Interviewer: How does a binder cover exposed methionines and a phenylalanine while accommodating the charges around them? That is the problem at this largely helical site on a DUF6291 domain-containing protein from Oscillospiraceae.

The target is: MNNPKRGFVIYFDNYPMLLEMPPEQRGLLFTALIQYADGRWRGDVTDPEEILVRWPSMGPQAQMGFRFMASAVDRDTQRWLLRRQAGERRRQQAREEGQSSKIHGSTVPCARAEPPDNHYSTDLEQTRRLVERIRSGGEETHGAI

The starting 83-residue minibinder is: SSAKALKKAAQSFGKFGQPMIKQMYRMLEEEEDDDDDDDDDDEENKKFRKKLRKMAQQMLKMHEEMLDEAEKAAAEEKAEKKN

Computed backbone of the complex, before any changes:
């Protein structure tokens, strides 16, 4: 274990959500996220609720923001672990073959196509309807989408 | 009054939830573009998408419950004034 994970992701799109909470709550949220992200890659925690019980001063908004942002940390951490495991297996294969590991030298094709109109599109429409329900009294079109 | 405070809290919760759900929607779109070279990512992406949808549903449920609580408190205040 010679290369620890050095950080976690925060998205620019987190900003509008964070503005709806007091600065004190943002500080609690940020510190709790560091604890969660650091524990997650080490295997010390696997459930965001294990961190939340340590932070009784977090209000309901900060708790929900934490759970949401922790889901992105989960995905980021899992991808990091899988890539590290794949690298270790390649190095082990190279030692068994008596050669230095030769990386796949091929260029990764860029396959950015429009998503197909299938099951995934239906899930997005359901999420969009949920956003519209939360707005149900408002209605200004450009503020909610 | 306590009913007025509850209604205000429900409105504030809705304002917080809108940008969060909008980000969830955008992240679902981004997942289609970035995950084209890992077979193991299909299961992690399905789990991630399920979590996002479940959180959006939970936020809607919480918002509706806060509004119902405020309406119940308003009805109780009105009933107490009639006695």
């Amino acid at each position: 274990m010679n290369n620890p994970k050095r950080g976690f992701v925060i998205y620019f799109d987190n900003y509008p959500m964070l503005l709806e909470m007091p600065p004190e709550q943002r500080g609690l949220l940020f510190t709790a996220l560091i604890q969660y992200a650091d524990g997650r890659w080490r295997g010390d925690v696997t459930d965001p609720e294990e961190i939340l019980v340590r932070w009784p001063s977090m209000g309901p908004q900060a708790q929900m923001g934490f759970r949401f942002m922790a889901s992105a940390v989960d995905r980021d951490t899992q991808r990091w672990l899988l890539r590290r495991q794949a690298g270790e297996r390649r190095r082990q294969q190279a030692r068994e073959e008596g050669q230095s590991s030769k990386i796949h030298g091929s260029t990764v094709p860029c396959a950015r196509a429009e998503p197909p109109d299938n099951h995934y599109s239906t899930d997005l429409e359901q999420t969009r309807r949920l956003v519209e329900r939360i707005r149900s009294g408002g209605e200004e079109t450009h503020g909610a989408i | 009054s306590s009913a007025k405070a509850l209604k205000k809290a429900a409105q504030s919760f809705g304002k917080f939830g809108q940008p969060m759900i909008k980000q969830m929607y955008r992240m679902l779109e981004e997942e289609e573009d970035d995950d084209d070279d890992d077979d193991d990512d299909d299961e992690e992406n399905k789990k991630f998408r399920k979590k996002l949808r479940k959180m959006a549903q939970q936020m809607l449920k919480m918002h509706e419950e806060m509004l119902d609580e405020a309406e119940k408190a308003a009805a109780e205040e009105k009933a107490e004034k009639k006695n």

Designer: Two binder helices set F16, M20, M24, L52 and M55 against the target's M17, M64 and F68, with salt bridges alongside. All structures and binding changes here are computed, not measured.

Interviewer: Say whether Q18M, M20L and R53L together raise binding.

Designer: They don't; predicted binding falls sharply. Binder M20 lies against target M17, M64 and F68, while Q18 and R53 lack steady partners. The variant has no reliable placement, so the cause is unclear.

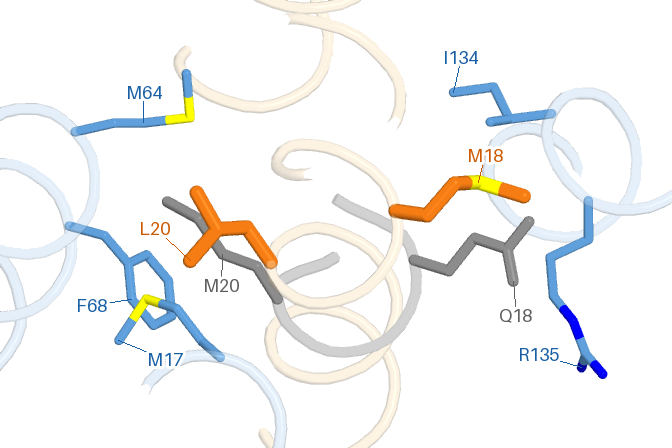
Q18M and M20L near target M17, M64 and F68, with old side chains gray, new ones orange and target residues blue. In every panel, a dashed line is a polar contact in that particular model; the discussion ignores those that don't recur across predictions.

Interviewer: My budget only covers improvements. Does Q18L with E29A and N45L qualify?

Designer: No, modelled binding drops steeply. Of these binder residues, N45 merely grazes target R75 and R79, and the others hold no lasting contact. That doesn't explain why the variant fails to dock convincingly.

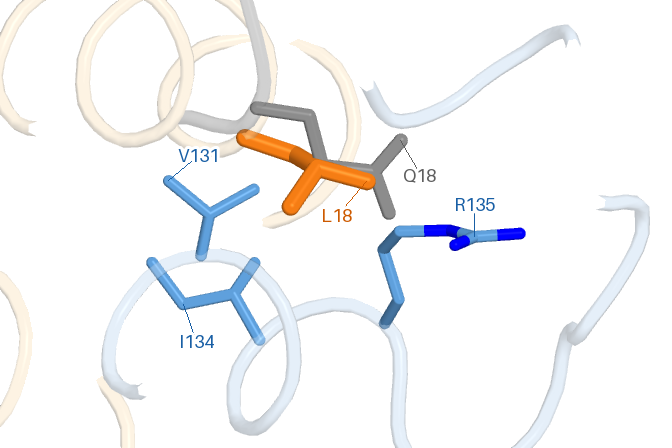
Q18L, overlaid on the earlier pose, near target V131, I134 and R135.

Interviewer: Is the R53T, A56V variant a stronger binder?

Designer: No, it is predicted to be much weaker. Neither original residue steadily touches the target, and the new pose is uncertain. Both replacements are beta-branched, which might destabilize the binder's second helix.

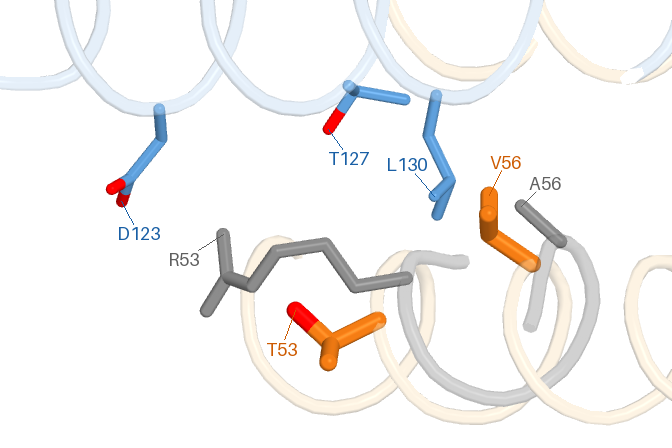
R53T and A56V near target D123, T127 and L130.

Interviewer: Is Q23N with R26K and D33E an improvement over the incumbent, the best design so far?

Designer: No, it is a large predicted setback. Binder Q23 touches target D13 and F68 and hydrogen-bonds to N14, R26 pairs with D13, and D33 has no steady partner. Shorter side chains at 23 and 26 might miss those partners, but no trustworthy pose shows this.

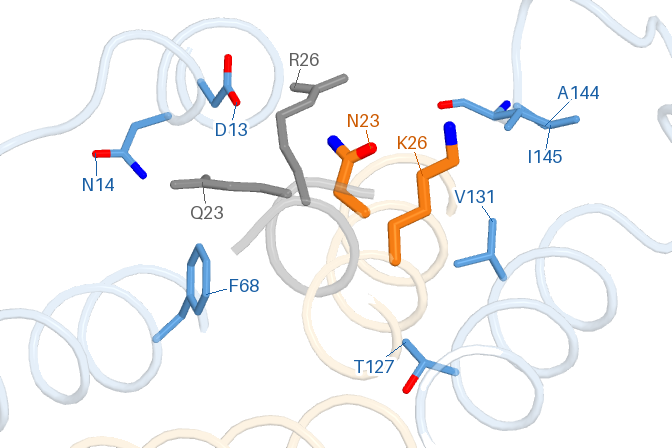
Q23N and R26K, overlaid on the earlier pose, near target D13, N14 and F68.

Interviewer: Say whether E44V with N45K raises binding.

Designer: It does, greatly, in the prediction, and becomes the incumbent. On the binder's second helix, E44 touches target Q78, whereas V44 also meets R75, perhaps suiting the arginine's hydrocarbon stem. Binder K45 only grazes R79. The pose shifts: binder F48 gains target A72, and E31 stops packing against R75 but keeps its salt bridges. Neither substitution can take sole credit.

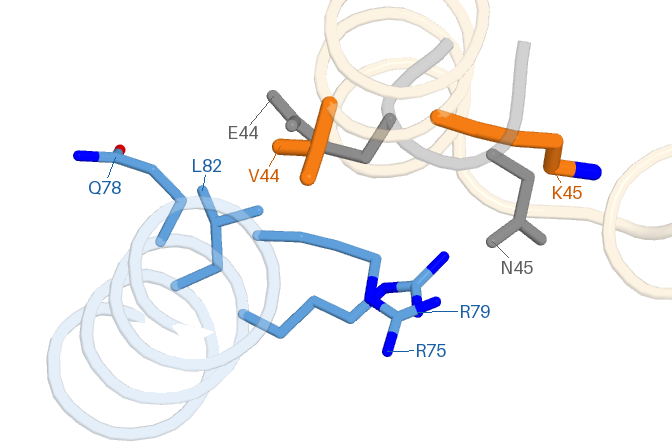
E44V and N45K near target R75, Q78 and R79.

Interviewer: Does S12T with L52F earn a place in my budget?

Designer: No, expected binding goes far down. Binder S12 hydrogen-bonds to target Q61, and L52 rests on F68. A branch could disturb the bond, or a ring could crowd F68, but the variant cannot be placed reliably.

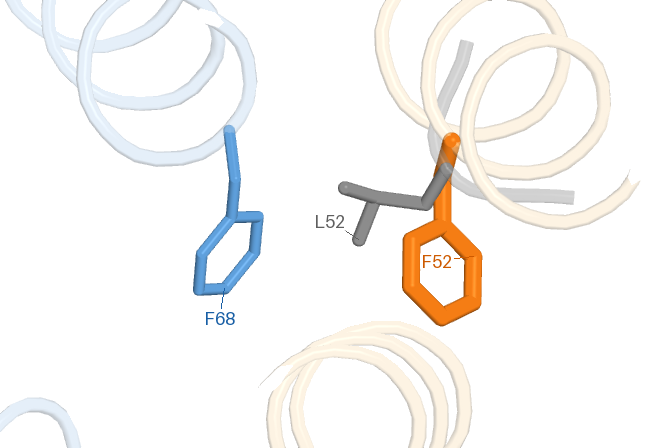
L52F, overlaid on the earlier pose, beside target F68.

Interviewer: Is the K15I, D40R variant stronger?

Designer: No, far weaker by prediction. Binder K15 lies against target E20, and D40 against L82. No dependable pose emerges; removing a positive charge near E20 or adding one near the target's arginines could each hurt.

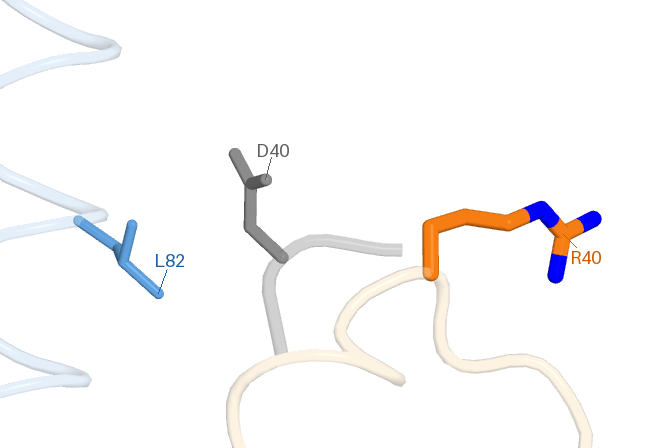
D40R, overlaid on the earlier pose, beside target L82.

Interviewer: Do K15Y, R26Y and M59L improve on the incumbent?

Designer: No, modelled binding is much worse. Binder K15 meets target E20, R26 forms a salt bridge with D13, and M59 touches M64. Tyrosines cannot offer those acids a positive charge, a possible cause, though the new arrangement is unresolved.

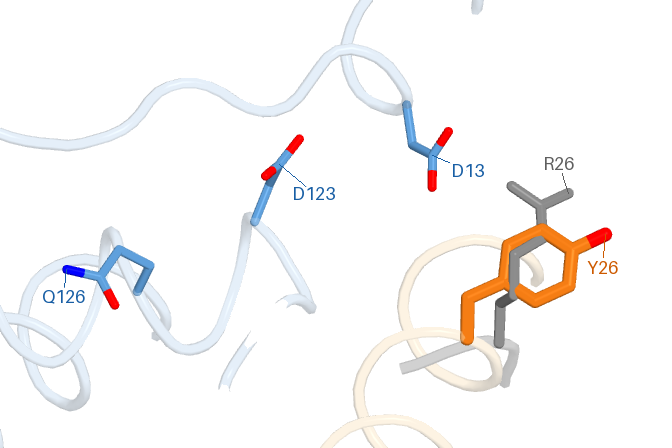
R26Y with target D13, D123 and Q126.

Interviewer: Say whether P19K with K46R raises binding.

Designer: It does, by a large predicted margin, and both carry forward. Binder K19 keeps proline's contacts with target P16 and M17 and adds packing and a salt bridge with E20. Replacing proline may also steady the first helix. As the pose shifts, binder F13 gains target P60 and Q61, M55 gains M64, and R26 loses its packing against D13. Position 46 has no steady contact either way, so P19K is the likelier cause, though this step doesn't isolate it.

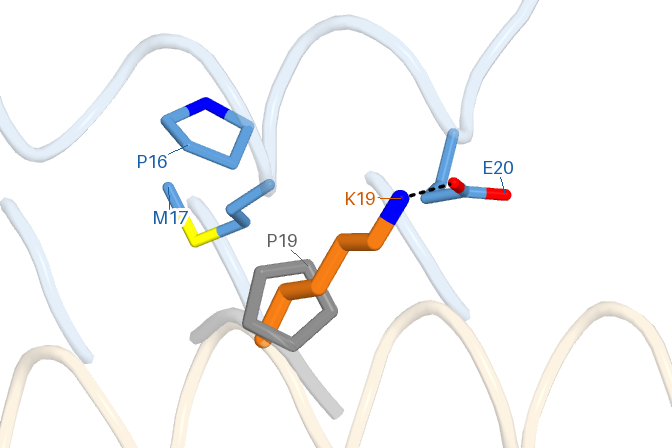
P19K near target P16, M17 and E20, with the old binder overlaid on the new pose.

Interviewer: Does E31Q with D35G qualify for the budget?

Designer: No, predicted binding is flat, so the incumbent stays. Binder E31's salt bridges to target R75 and R79 give way to a glancing touch on R75, and loop position 35 stays uninvolved. Those bridges seem dispensable here.

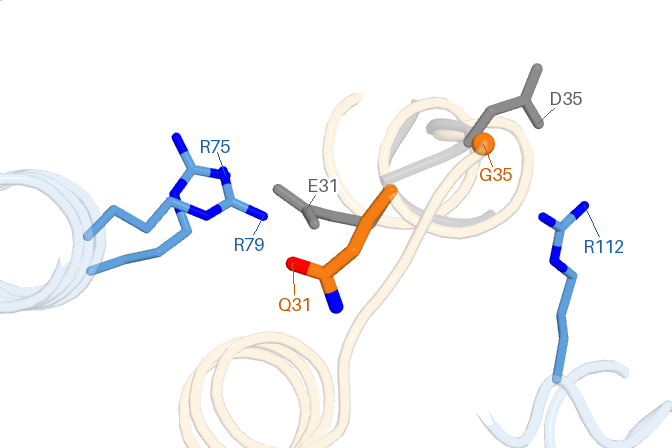
E31Q and D35G near target R75, R79 and R112.

Interviewer: Is the F48N, L67H variant a stronger binder?

Designer: No, it is computed to be much weaker. Binder F48 covers target S71, A72 and R75, while the smaller, polar asparagine hardly reaches R75. Position 67 trades a faint touch on target G137 for packing against L124. The shifted pose gains hydrogen bonds but loses binder E31's salt bridges and D40's contact with L82. Losing the ring plausibly matters most.

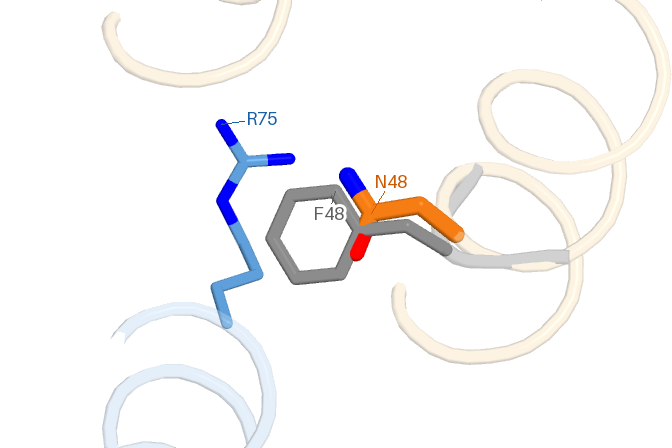
F48N beside target R75, with the old binder overlaid on the new pose.

Interviewer: Is F16W with Q18L and D37E an improvement?

Designer: No, a long way backward in the prediction. Binder F16 nestles among target M17, E20, M21, Q61 and M64. Tryptophan adds a hydrogen bond to M17's backbone but loses M21, and binder S12, F13 and K19 each lose a contact, suggesting a poorer fit. Leucine forfeits Q18's packing and hydrogen bonds at target I134 and R135. Loop position 37, previously free, only brushes target H104.

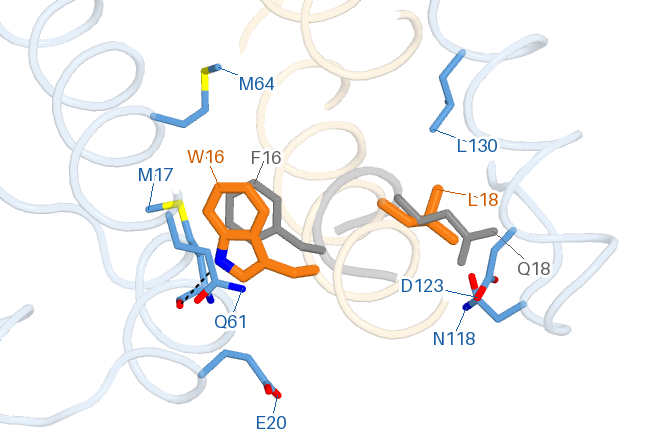
F16W and Q18L near target M17, E20, Q61 and M64, with the old binder overlaid on the new pose.

Interviewer: Say whether F16T with K22Q raises binding.

Designer: It doesn't; predicted binding plunges. Of F16's target partners, threonine keeps only Q61, now with a hydrogen bond. Binder K19 loses packing against E20, and M55 against M64. K22Q removes a like charge near target R135, and binder L60 gains L130, but these apparently cannot offset the lost hydrophobic cover.

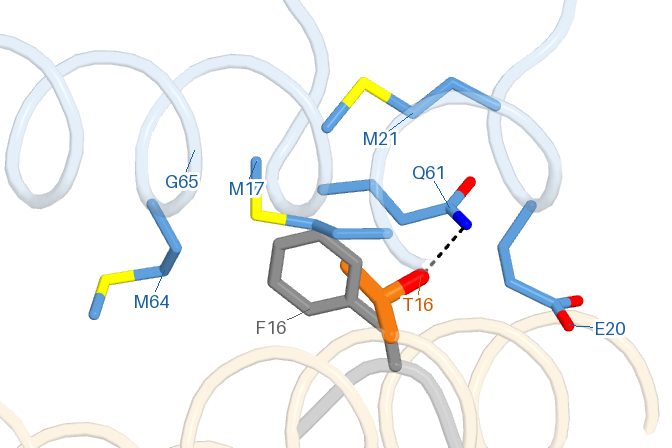
F16T near target M17, E20, M21, Q61 and M64.

Interviewer: Can my budget justify Q23N with D39E and M55I?

Designer: Yes, expected binding goes up, making this the incumbent. Binder N23 stops packing against target N14 but keeps that hydrogen bond and touches D13 and F68. Binder I55 keeps R67 and F68 but loses M64, as does F16; position 39 stays free. A like-charge pairing between binder E30 and target D13 disappears, while one between binder K51 and target R40 appears. The contacts don't clearly explain the gain, but Q23N, earlier part of a losing set, is tolerated here.

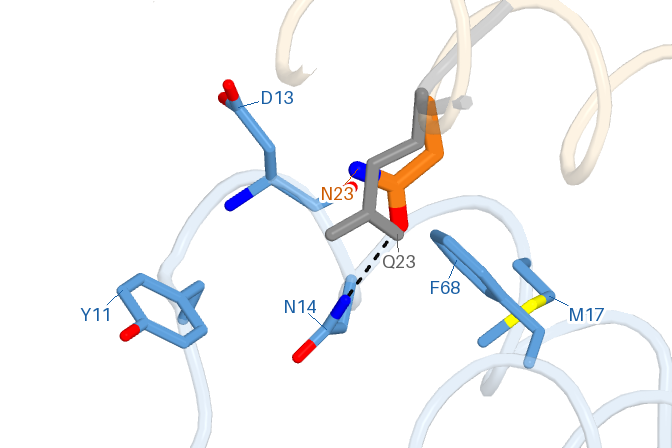
Q23N near target D13, N14 and F68.

Interviewer: Is the D37K, R46E, Q58G variant stronger?

Designer: No, it is predicted to bind about as well, and isn't kept. Binder position 37 loses a faint touch on target R112, 46 remains free, and glycine gives up most of Q58's contact with M64. Gains elsewhere, including a salt bridge from binder E64 to target R133, may compensate.

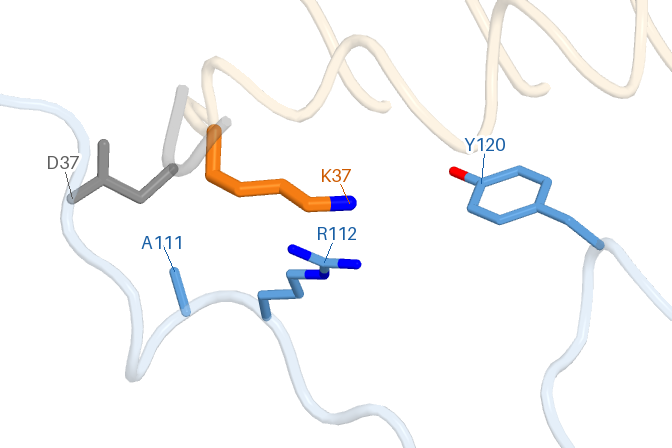
D37K near target A111, R112 and Y120.

Interviewer: Does R49A with R53K improve on the incumbent?

Designer: No, modelled binding is on par, so nothing changes. Binder A49 keeps target Y120 but loses R49's packing and salt bridge with D123. Binder K53 preserves its own bridge to D123 and adds packing and a hydrogen bond with Q126, while V44 gains R79, perhaps balancing the loss.

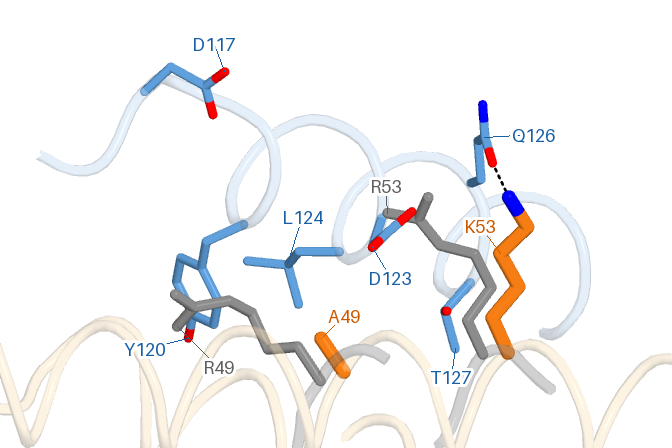
R49A and R53K near target Y120, D123 and Q126.

Interviewer: Which design is best overall?

Designer: The one carrying P19K, Q23N, D39E, E44V, N45K, K46R and M55I. It is predicted to bind far better than the start, with a confidently modelled interface.

Its sequence is: SSAKALKKAAQSFGKFGQKMIKNMYRMLEEEEDDDDDDEDDDEVKRKFRKKLRKIAQQMLKMHEEMLDEAEKAAAEEKAEKKN

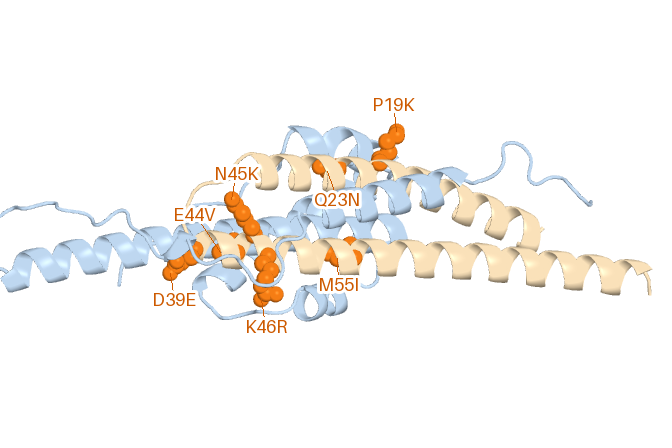
The final complex, with the target pale blue, the binder pale orange and side chains changed from the start as orange spheres.

Interviewer: What does this target want from a binder?

Designer: The predictions favor phenylalanine at binder 16, against target M17 and M21, and at 48, against S71, A72 and R75. Between them, the binder's nonpolar M20, M24, M27, L52 and I55 surround target F68. At the edges, they favor lysine at 19 facing target E20, an amide at 23 bonding to N14, and valine at 44 against R75 and Q78.

They disfavor sets that shrink either phenylalanine, enlarge binder 16 or 52, make 18 hydrophobic, or remove the positive charge at 15, 26 or 53. The salt bridges from binder 31 and 49 look more negotiable. Since every step combines substitutions, each single-position preference remains an inference.